Reading a nanobody interface with a Streptomyces anti-sigma factor antagonist

The target is an anti-sigma factor antagonist from Streptomyces, or possibly one domain of it. The binder is a 117-residue nanobody.

Target sequence: MTEPLSLSVHHADGPLALLRVEGELDLETAPTLRSRGLELMDAGRHHLVLDLAPVPFCDSSGLNAFINLLRHAGEHNGSLTLAAPPHSLSRLLELTGVGRLIPVHASADDALAAVRAGLGGTAPEPPQESGPDAGRPQD

Starting nanobody: QVQLQESGGGLVQPGGSLRLSCAASGSTGNILYFGWYRQAPGKQRELVAAIFSNGFPLYADSVKGRFTISRDNAKNTVYLQMNSLKPEDTAVYYCTAFDADDEELYWGQGTQVTVSS

Predicted structure:
């Protein structure tokens, strides 16, 4: 039996959600990810960030799930973004050229920042200071 | 293993059209994606277009609106319709296929496309 995939939602804010993915992405687990991502998008989370840091391995079944989610996001004028892909997925993204079409970041924080910047005029974002922390310690 | 054979390249004037074809043979039962890459003299290969088994296409920005990729799954054949060709489209065009079983990208020998007055 393949170990079950663990999925948890974080940073849900209007059309944005981060989905943390734990476990291997393969033929047996990829459908669970695809179904959960579709549910979130259908519920209004049209900009989905996948945090893959807890994913030790992803094969072509996982890549196929990302492509399906990307297509669905496009139908809602949304986006799919990947954070911290394992080496196995990075290899596939490079081989297929898909890495040019799905934004990839080294960390979930970087991915969230990039997606929020793309939402610019639609999200309530203070325009005052930049940084990981809105209240820098000098404040 | 997958073998790929391109056809349809040639010389065409700017603004003209060409249609490339690529037939796959061998172990073709689980090809997740077909793609077209191109390589101009002195440049690196670049992805032009790809199409997945579910019919979802991808395009480089430089060809969007001008090129259309399609596939015939029954024939294991991919097509690239190239319209409004420009001199900068001049390159050797390579067909590729990604086999989901061995997770390898297979390459054809390439077909020359030359866009010149």
């Amino acid at each position: 039996m393949t170990e079950p995939l663990s999925l948890s939602v974080h940073h849900a804010d209007g059309p944005l959600a981060l989905l943390r993915v734990e476990g291997e992405l393969d033929l047996e687990t990829a459908p669970t990810l695809r179904s959960r991502g579709l549910e979130l998008m259908d519920a209004g989370r049209h900009h989905l960030v996948l945090d893959l840091a807890p994913v030790p391995f992803c094969d072509s079944s996982g890549l196929n799930a990302f492509i399906n989610l990307l297509r669905h996001a496009g139908e809602h004028n949304g986006s799919l973004t990947l954070a911290a892909p394992p080496h196995s997925l990075s290899r596939l993204l490079e081989l297929t050229g898909v890495g040019r079409l799905i934004p990839v970041h080294a960390s979930a924080d970087d991915a969230l920042a990039a997606v929020r910047a793309g939402l610019g005029g639609t999200a309530p974002e203070p325009p005052q200071e930049s940084g990981p922390d809105a209240g820098r310690p000098q404040d | 293993q997958v073998q790929l054979q391109e056809s349809g390249g040639g010389l065409v004037q700017p603004g003209g059209s060409l249609r490339l074809s690529c037939a796959a043979s061998g172990s073709t039962g689980n090809i997740l994606y077909f793609g077209w890459y191109r390589q101009a003299p002195g440049k690196q290969r670049e992805l032009v277009a790809a199409i997945f088994s579910n019919g979802f296409p991808l395009y480089a920005d430089s060809v969007k609106g001008r090129f259309t990729i399609s596939r015939d799954n029954a024939k294991n054949t991919v097509y690239l319709q190239m319209n409004s060709l420009k001199p900068e489209d001049t390159a050797v065009y390579y067909c590729t296929a990604f086999d989901a079983d061995d997770e390898e990208l297979y390459w054809g020998q390439g077909t020359q496309v030359t866009v010149s007055s």

The site is mostly helical. One stretch of the target runs from Ser60 to Arg71, mixing polar residues with Leu63, Ile67 and Leu70. Another runs from Arg91 to Ile102 and is rich in leucine. Numbering is sequential along each chain and follows no antibody scheme.

All structures and changes in binding here are predictions, not measurements. Each mutant carries substitutions in the nanobody and is compared with the parent, the best design so far.

1. What does Phe56Val do in CDR2? Computed binding goes down. The phenylalanine lies against the target's Leu70 and Arg71, while the shorter valine meets Ile67 and Arg71. The binder's Leu58 picks up Leu70, but its Asn54 and Ala100 lose backbone hydrogen bonds, which may contribute to the drop.

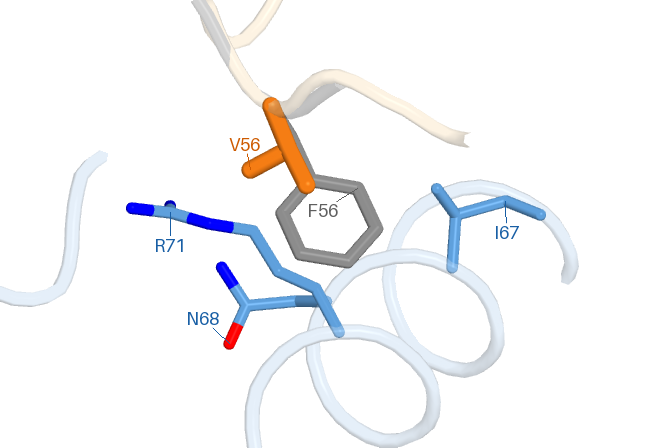
Phe56Val, with the old binder laid onto the new pose, shows the old side chain in gray, the new in orange, and target Ile67, Asn68 and Arg71 in blue. The close-ups each come from a single predicted structure, whose polar contacts are dashed; a bond that most other predictions lack is treated as absent in the text.

2. How does Tyr33Trp + Phe56Met + Leu105Val, spanning all three CDRs, fare? It is a far poorer predicted binder. The original residues touch the target's Thr96, Leu70, Arg71 and Leu95, but the mutant cannot be placed reliably, and no single substitution can be blamed.

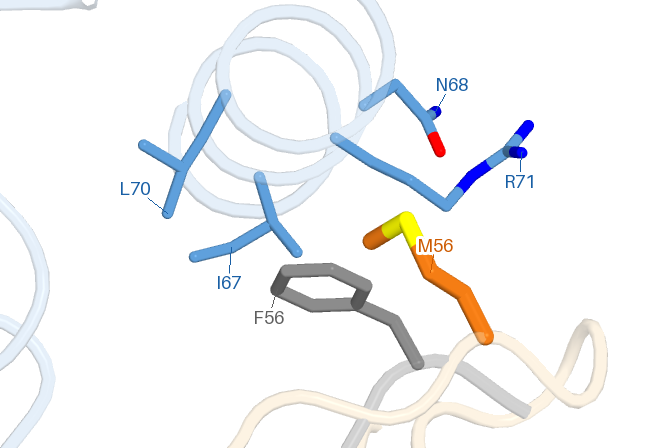
Phe56Met is shown with target Ile67, Asn68, Leu70 and Arg71.

3. What follows from Ser53Asn in CDR2? Predicted binding is improved, and this mutant becomes the parent. Serine has no lasting contact, whereas the longer asparagine just reaches the target's Asn64. Two amides make plausible partners, though so light a touch explains little.

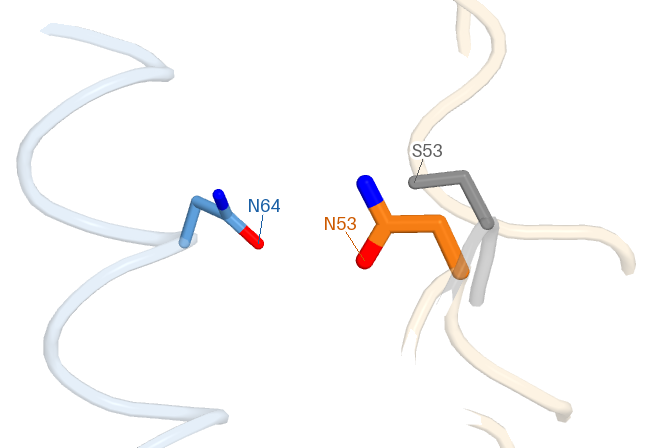
Ser53Asn is shown with target Asn64.

4. And Leu32Thr + Phe52Leu + Leu105Phe, one substitution in each CDR? Predicted binding is much weaker, with no dependable pose. In the parent these positions cover the target's Asn64, Ile67, Val98 and Leu95. Their separate effects cannot be untangled.

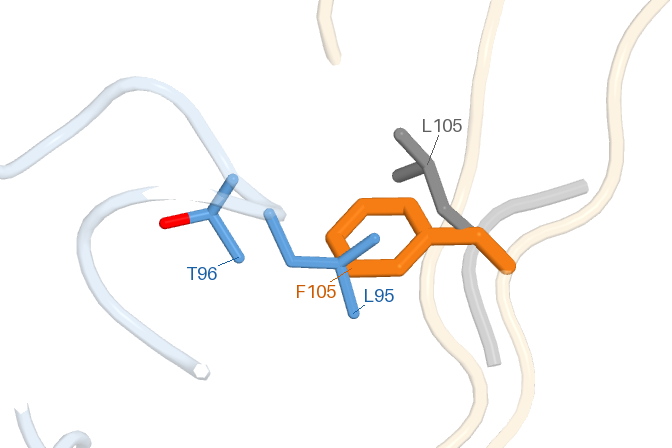
Leu105Phe, laid onto the earlier design's pose, is shown with target Leu95 and Thr96.

5. What happens with Tyr33Leu in CDR1? Computed binding goes up, and the substitution is carried forward. Tyrosine packs against the target's Thr96 and hydrogen-bonds to its backbone; leucine keeps only the packing. The bond appears dispensable, and a compact nonpolar side chain may fit this spot better.

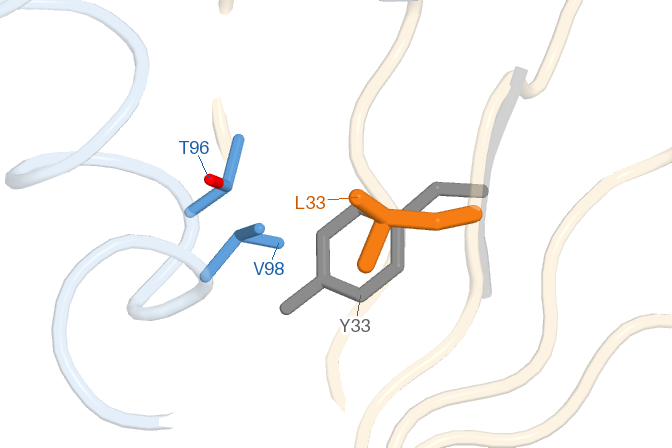
Tyr33Leu is shown with target Thr96 and Val98.

6. How about Leu32Phe, next door? It is expected to reduce affinity. The ring keeps leucine's contacts with the target's Leu63 and Asn64 and adds Ile67. However, the binder's Ala100 loses its hydrogen bond to target Ser60, and its Glu103 leaves target Leu92. A local gain may be costing contacts elsewhere.

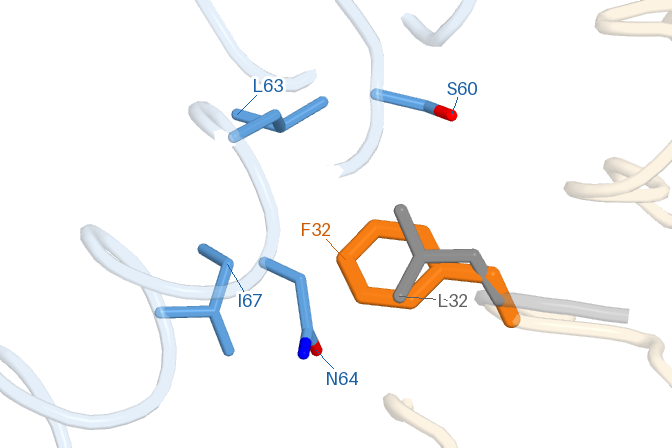
Leu32Phe is shown with target Ser60, Leu63, Asn64 and Ile67.

7. Where does Phe56Ile lead? Predicted binding is reduced. Isoleucine touches the target's Ile67, Asn68 and Arg71 but, like valine, misses Leu70. The binder's Ala100 and Glu103 also lose their hydrogen bonds to target Ser60. In this parent, the longer reach of phenylalanine seems useful.

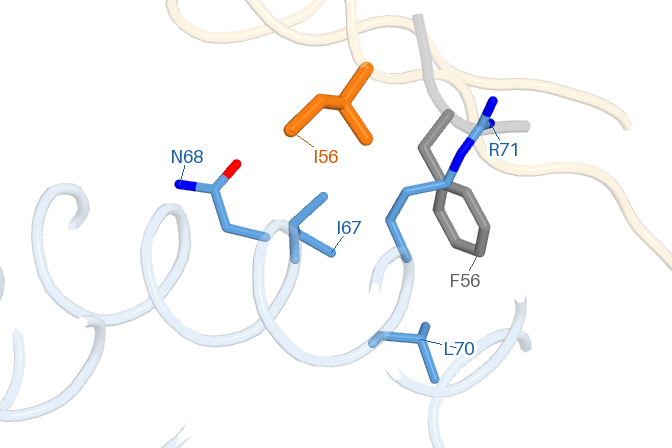
Phe56Ile is shown with target Ile67, Asn68, Leu70 and Arg71.

8. What is the effect of Phe98Ile in CDR3? Computed binding goes down sharply. The ring spans the target's Ser60, Leu92, Leu95 and Thr96, while isoleucine holds only Leu95 and Thr96. The pose moves, and the binder's Leu32 comes off target Leu63 and Asn64. The ring probably helps seat the whole nanobody.

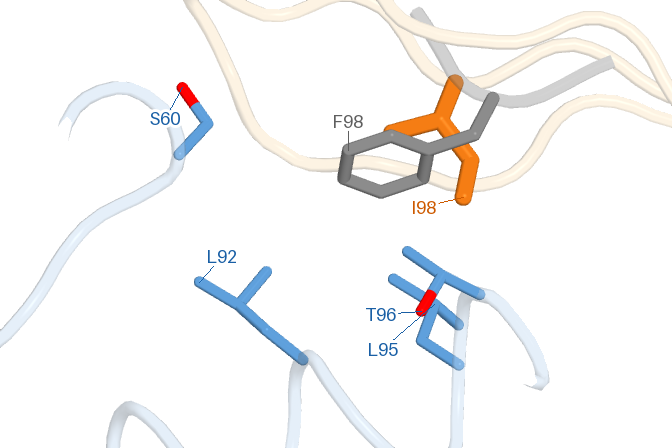
Phe98Ile is shown with target Ser60, Leu92, Leu95 and Thr96.

9. What comes of Leu33Ile + Ala50Val + Leu58Asn, in CDR1 and CDR2? Predicted binding is greatly reduced, and the pose is uncertain. The binder's Ala50 has no regular contact, its Leu33 meets target Thr96, and its Leu58 covers target Leu70, Leu101 and Ile102. A polar amide would suit that oily patch poorly, but its effect is not isolated.

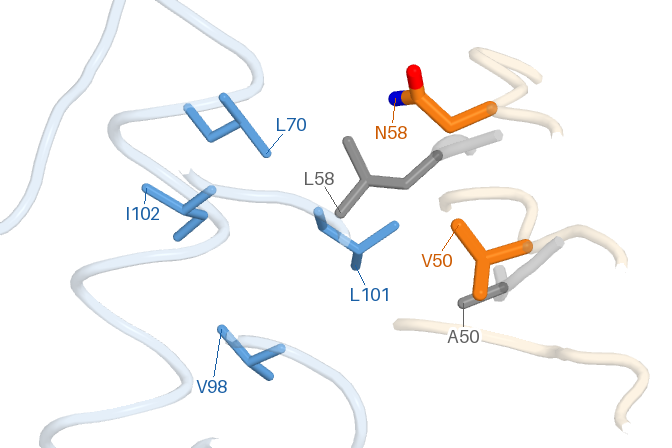
Leu58Asn and Ala50Val are shown with target Leu70, Val98, Leu101 and Ile102.

10. What about Leu58Val alone? This is a much poorer predicted binder. Valine retains the target's Leu101 but loses Leu70 and Ile102. Since both side chains are nonpolar, the patch seems to need leucine's length as well as its chemistry.

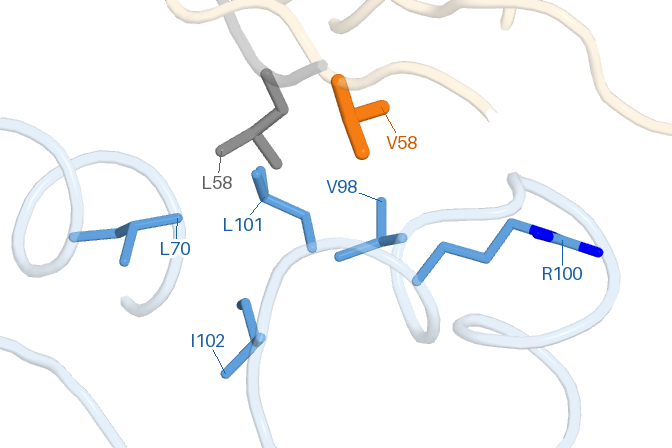
Leu58Val is shown with target Leu70, Leu101 and Ile102.

11. How does Ala100Tyr behave in CDR3? It is expected to reduce affinity greatly. Tyrosine keeps alanine's backbone hydrogen bond to the target's Ser60, adds packing on Ser60 and Ser61, and hydrogen-bonds to Ser61. These extra contacts do not account for the loss.

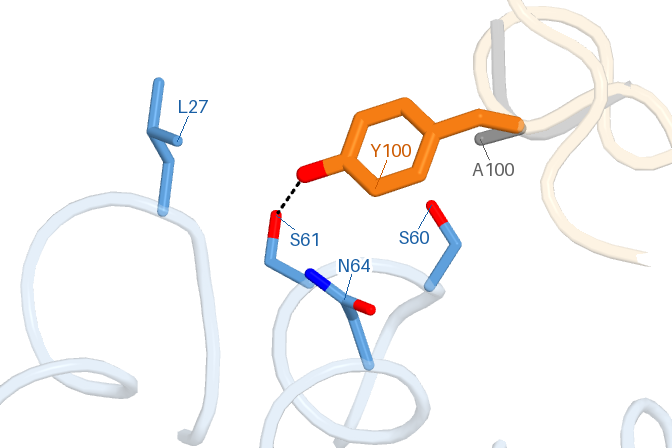
Ala100Tyr is shown with target Leu27, Ser60, Ser61 and Asn64.

12. What does the combination Leu32Phe + Phe56Ile + Leu105Lys give? Predicted binding is stronger, making this the new parent. Phe32 adds the target's Ser60 to Leu63 and Asn64, while Ile56 trades target Leu70 for Ile67 and Asn68. Lys105 replaces packing on target Leu95 with a hydrogen bond to its backbone. The binder's Asn53 now bonds to target Asn64, though its Asn54, Ala100 and Glu103 lose hydrogen bonds. The first two substitutions each lower predicted binding alone, so context matters. Lysine is never tested alone, and the gain belongs to the set.

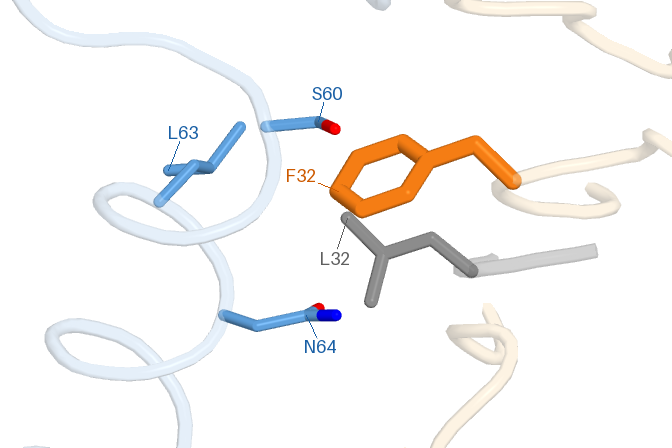
Leu32Phe is shown with target Ser60, Leu63 and Asn64.

13. What results from Leu33Glu + Gly55Ser + Phe98Leu, across the three CDRs? Computed binding goes down steeply, and no convincing pose emerges. The binder's Gly55 has no stable contact, but the mutant puts a charge where Leu33 meets target Thr96 and removes the ring from target Leu92 and Leu95. Any of the substitutions could contribute.

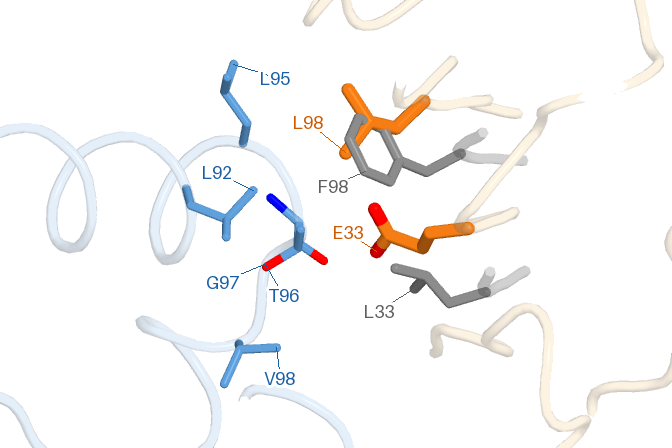
Phe98Leu and Leu33Glu are shown with target Leu92, Leu95, Thr96 and Val98.

14. How does CDR3 take Asp102Thr + Glu103Leu + Lys105Thr? Predicted binding is far weaker. Binder position 102 stays out of contact. Leu103 still touches the target's Leu95 but cannot make glutamate's salt bridge to Arg91, and Thr105 only grazes Leu95, without lysine's hydrogen bond. The lost polar links are likely causes, in unknown shares.

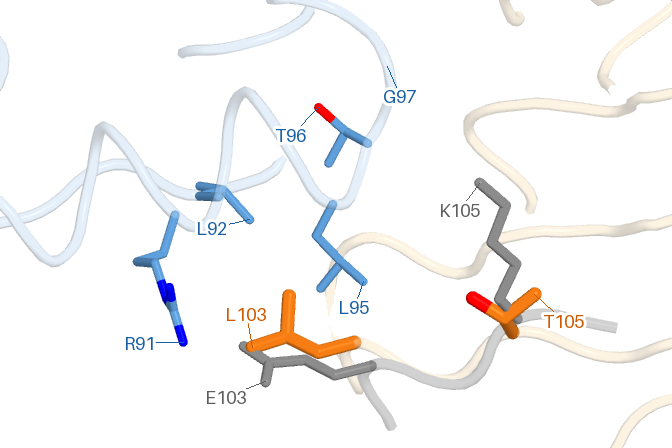
Glu103Leu and Lys105Thr are shown with target Arg91, Leu92 and Leu95.

15. What does Phe32Ile do in CDR1? Predicted binding is sharply reduced. Phenylalanine lies across the target's Ser60, Leu63 and Asn64, whereas isoleucine merely brushes Ser60. Leucine also reaches Leu63 and Asn64 in earlier parents, so the trouble may be isoleucine's branching close to the backbone.

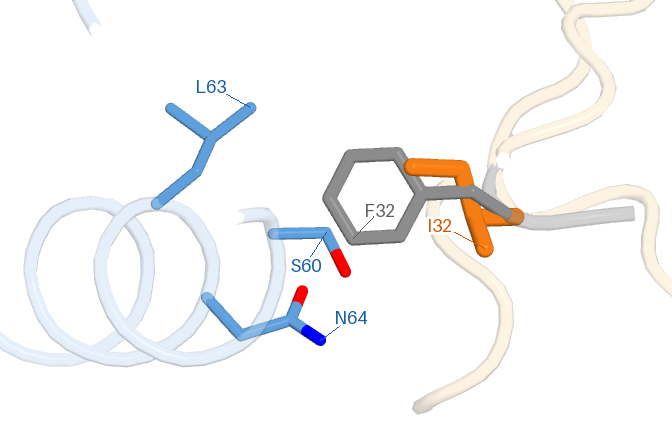
Phe32Ile is shown with target Ser60, Leu63 and Asn64.

16. And Glu104Thr in CDR3? Predicted binding is essentially unchanged, and the parent stays. Neither side chain keeps contact with the target, which probably explains why removing the charge matters so little.

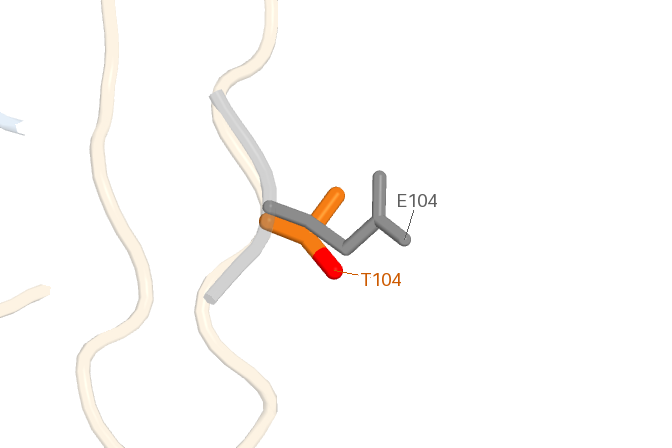
Glu104Thr is shown with no target residue close enough to draw.

17. How does Phe52Pro + Leu58Ile + Phe98Leu, in CDR2 and CDR3, turn out? It is a far poorer predicted binder, with no trustworthy pose. The parent's Phe52 covers target Leu63, Ile67 and Val98, and its Leu58 and Phe98 fill neighboring nonpolar patches. All are altered at once, and proline may also distort the loop.

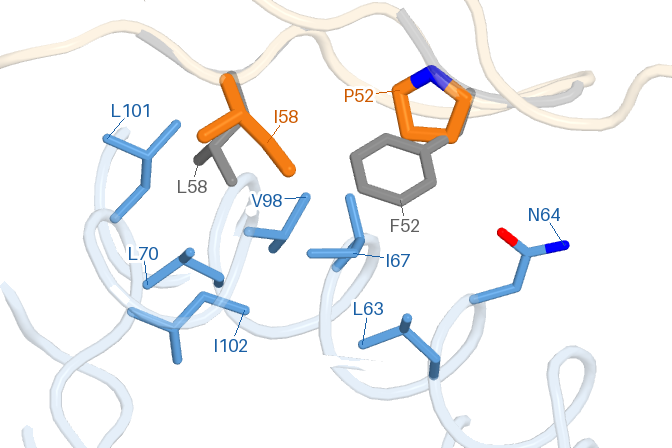
Leu58Ile and Phe52Pro, laid onto the earlier design's pose, are shown with target Leu63, Ile67, Val98, Leu101 and Ile102.

18. What does Lys105His bring to CDR3? Computed binding goes down. Both side chains hydrogen-bond to the backbone of the target's Leu95, so the contacts leave the difference unexplained. Lysine's flexibility or full positive charge may help.

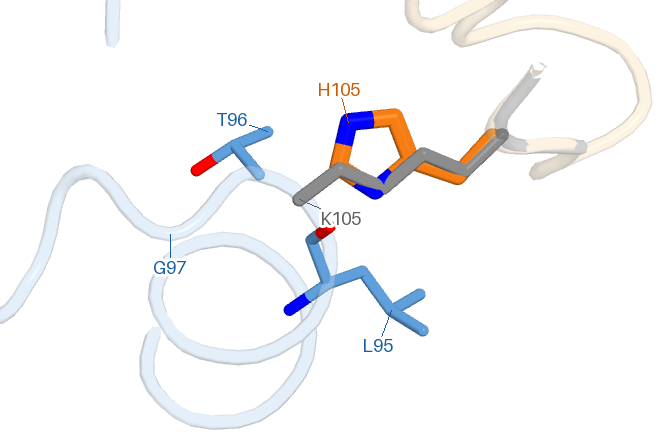
Lys105His is shown with target Leu95, Thr96 and Gly97.

The best design is mutant 12, which carries Leu32Phe + Tyr33Leu + Ser53Asn + Phe56Ile + Leu105Lys. Its interface is modelled with confidence, and it is a far better predicted binder than the start.

Final nanobody: QVQLQESGGGLVQPGGSLRLSCAASGSTGNIFLFGWYRQAPGKQRELVAAIFNNGIPLYADSVKGRFTISRDNAKNTVYLQMNSLKPEDTAVYYCTAFDADDEEKYWGQGTQVTVSS

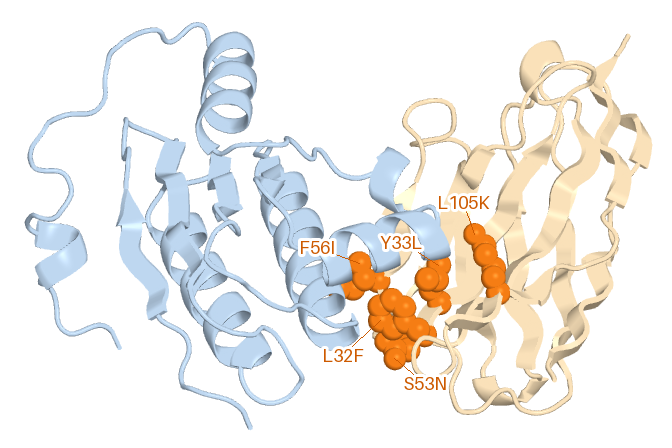
The final complex shows the target in pale blue, the binder in pale orange, and side chains that differ from the start as orange spheres.

The predictions favor a nonpolar core with enough reach. The clearest cases are the binder's Phe98 on target Leu92, Leu95 and Thr96, and its Leu58 on target Leu101 and Ile102. The binder's Phe52 covers target Leu63, Ile67 and Val98, though it is never varied alone. Leucine is favored over tyrosine at binder position 33, against target Thr96. From the framework, Leu47 meets target Gly97, Val98 and Leu101, and Tyr37 bonds to the backbone of target Thr96.

Around that core, the predictions favor polar partners: the binder's Asn53 for target Asn64, its Lys105 for the backbone of target Leu95 and, less certainly, its Glu103 for target Arg91. The binder's Phe32 and Ile56, along the target helix from Ser60 to Arg71, come out ahead only in combination with Lys105.

The predictions argue against isoleucine at binder positions 32 and 98, valine at 56 and 58, tyrosine at 100 and histidine at 105. Changing several core side chains together also fares badly, and added contacts alone do not ensure stronger predicted binding.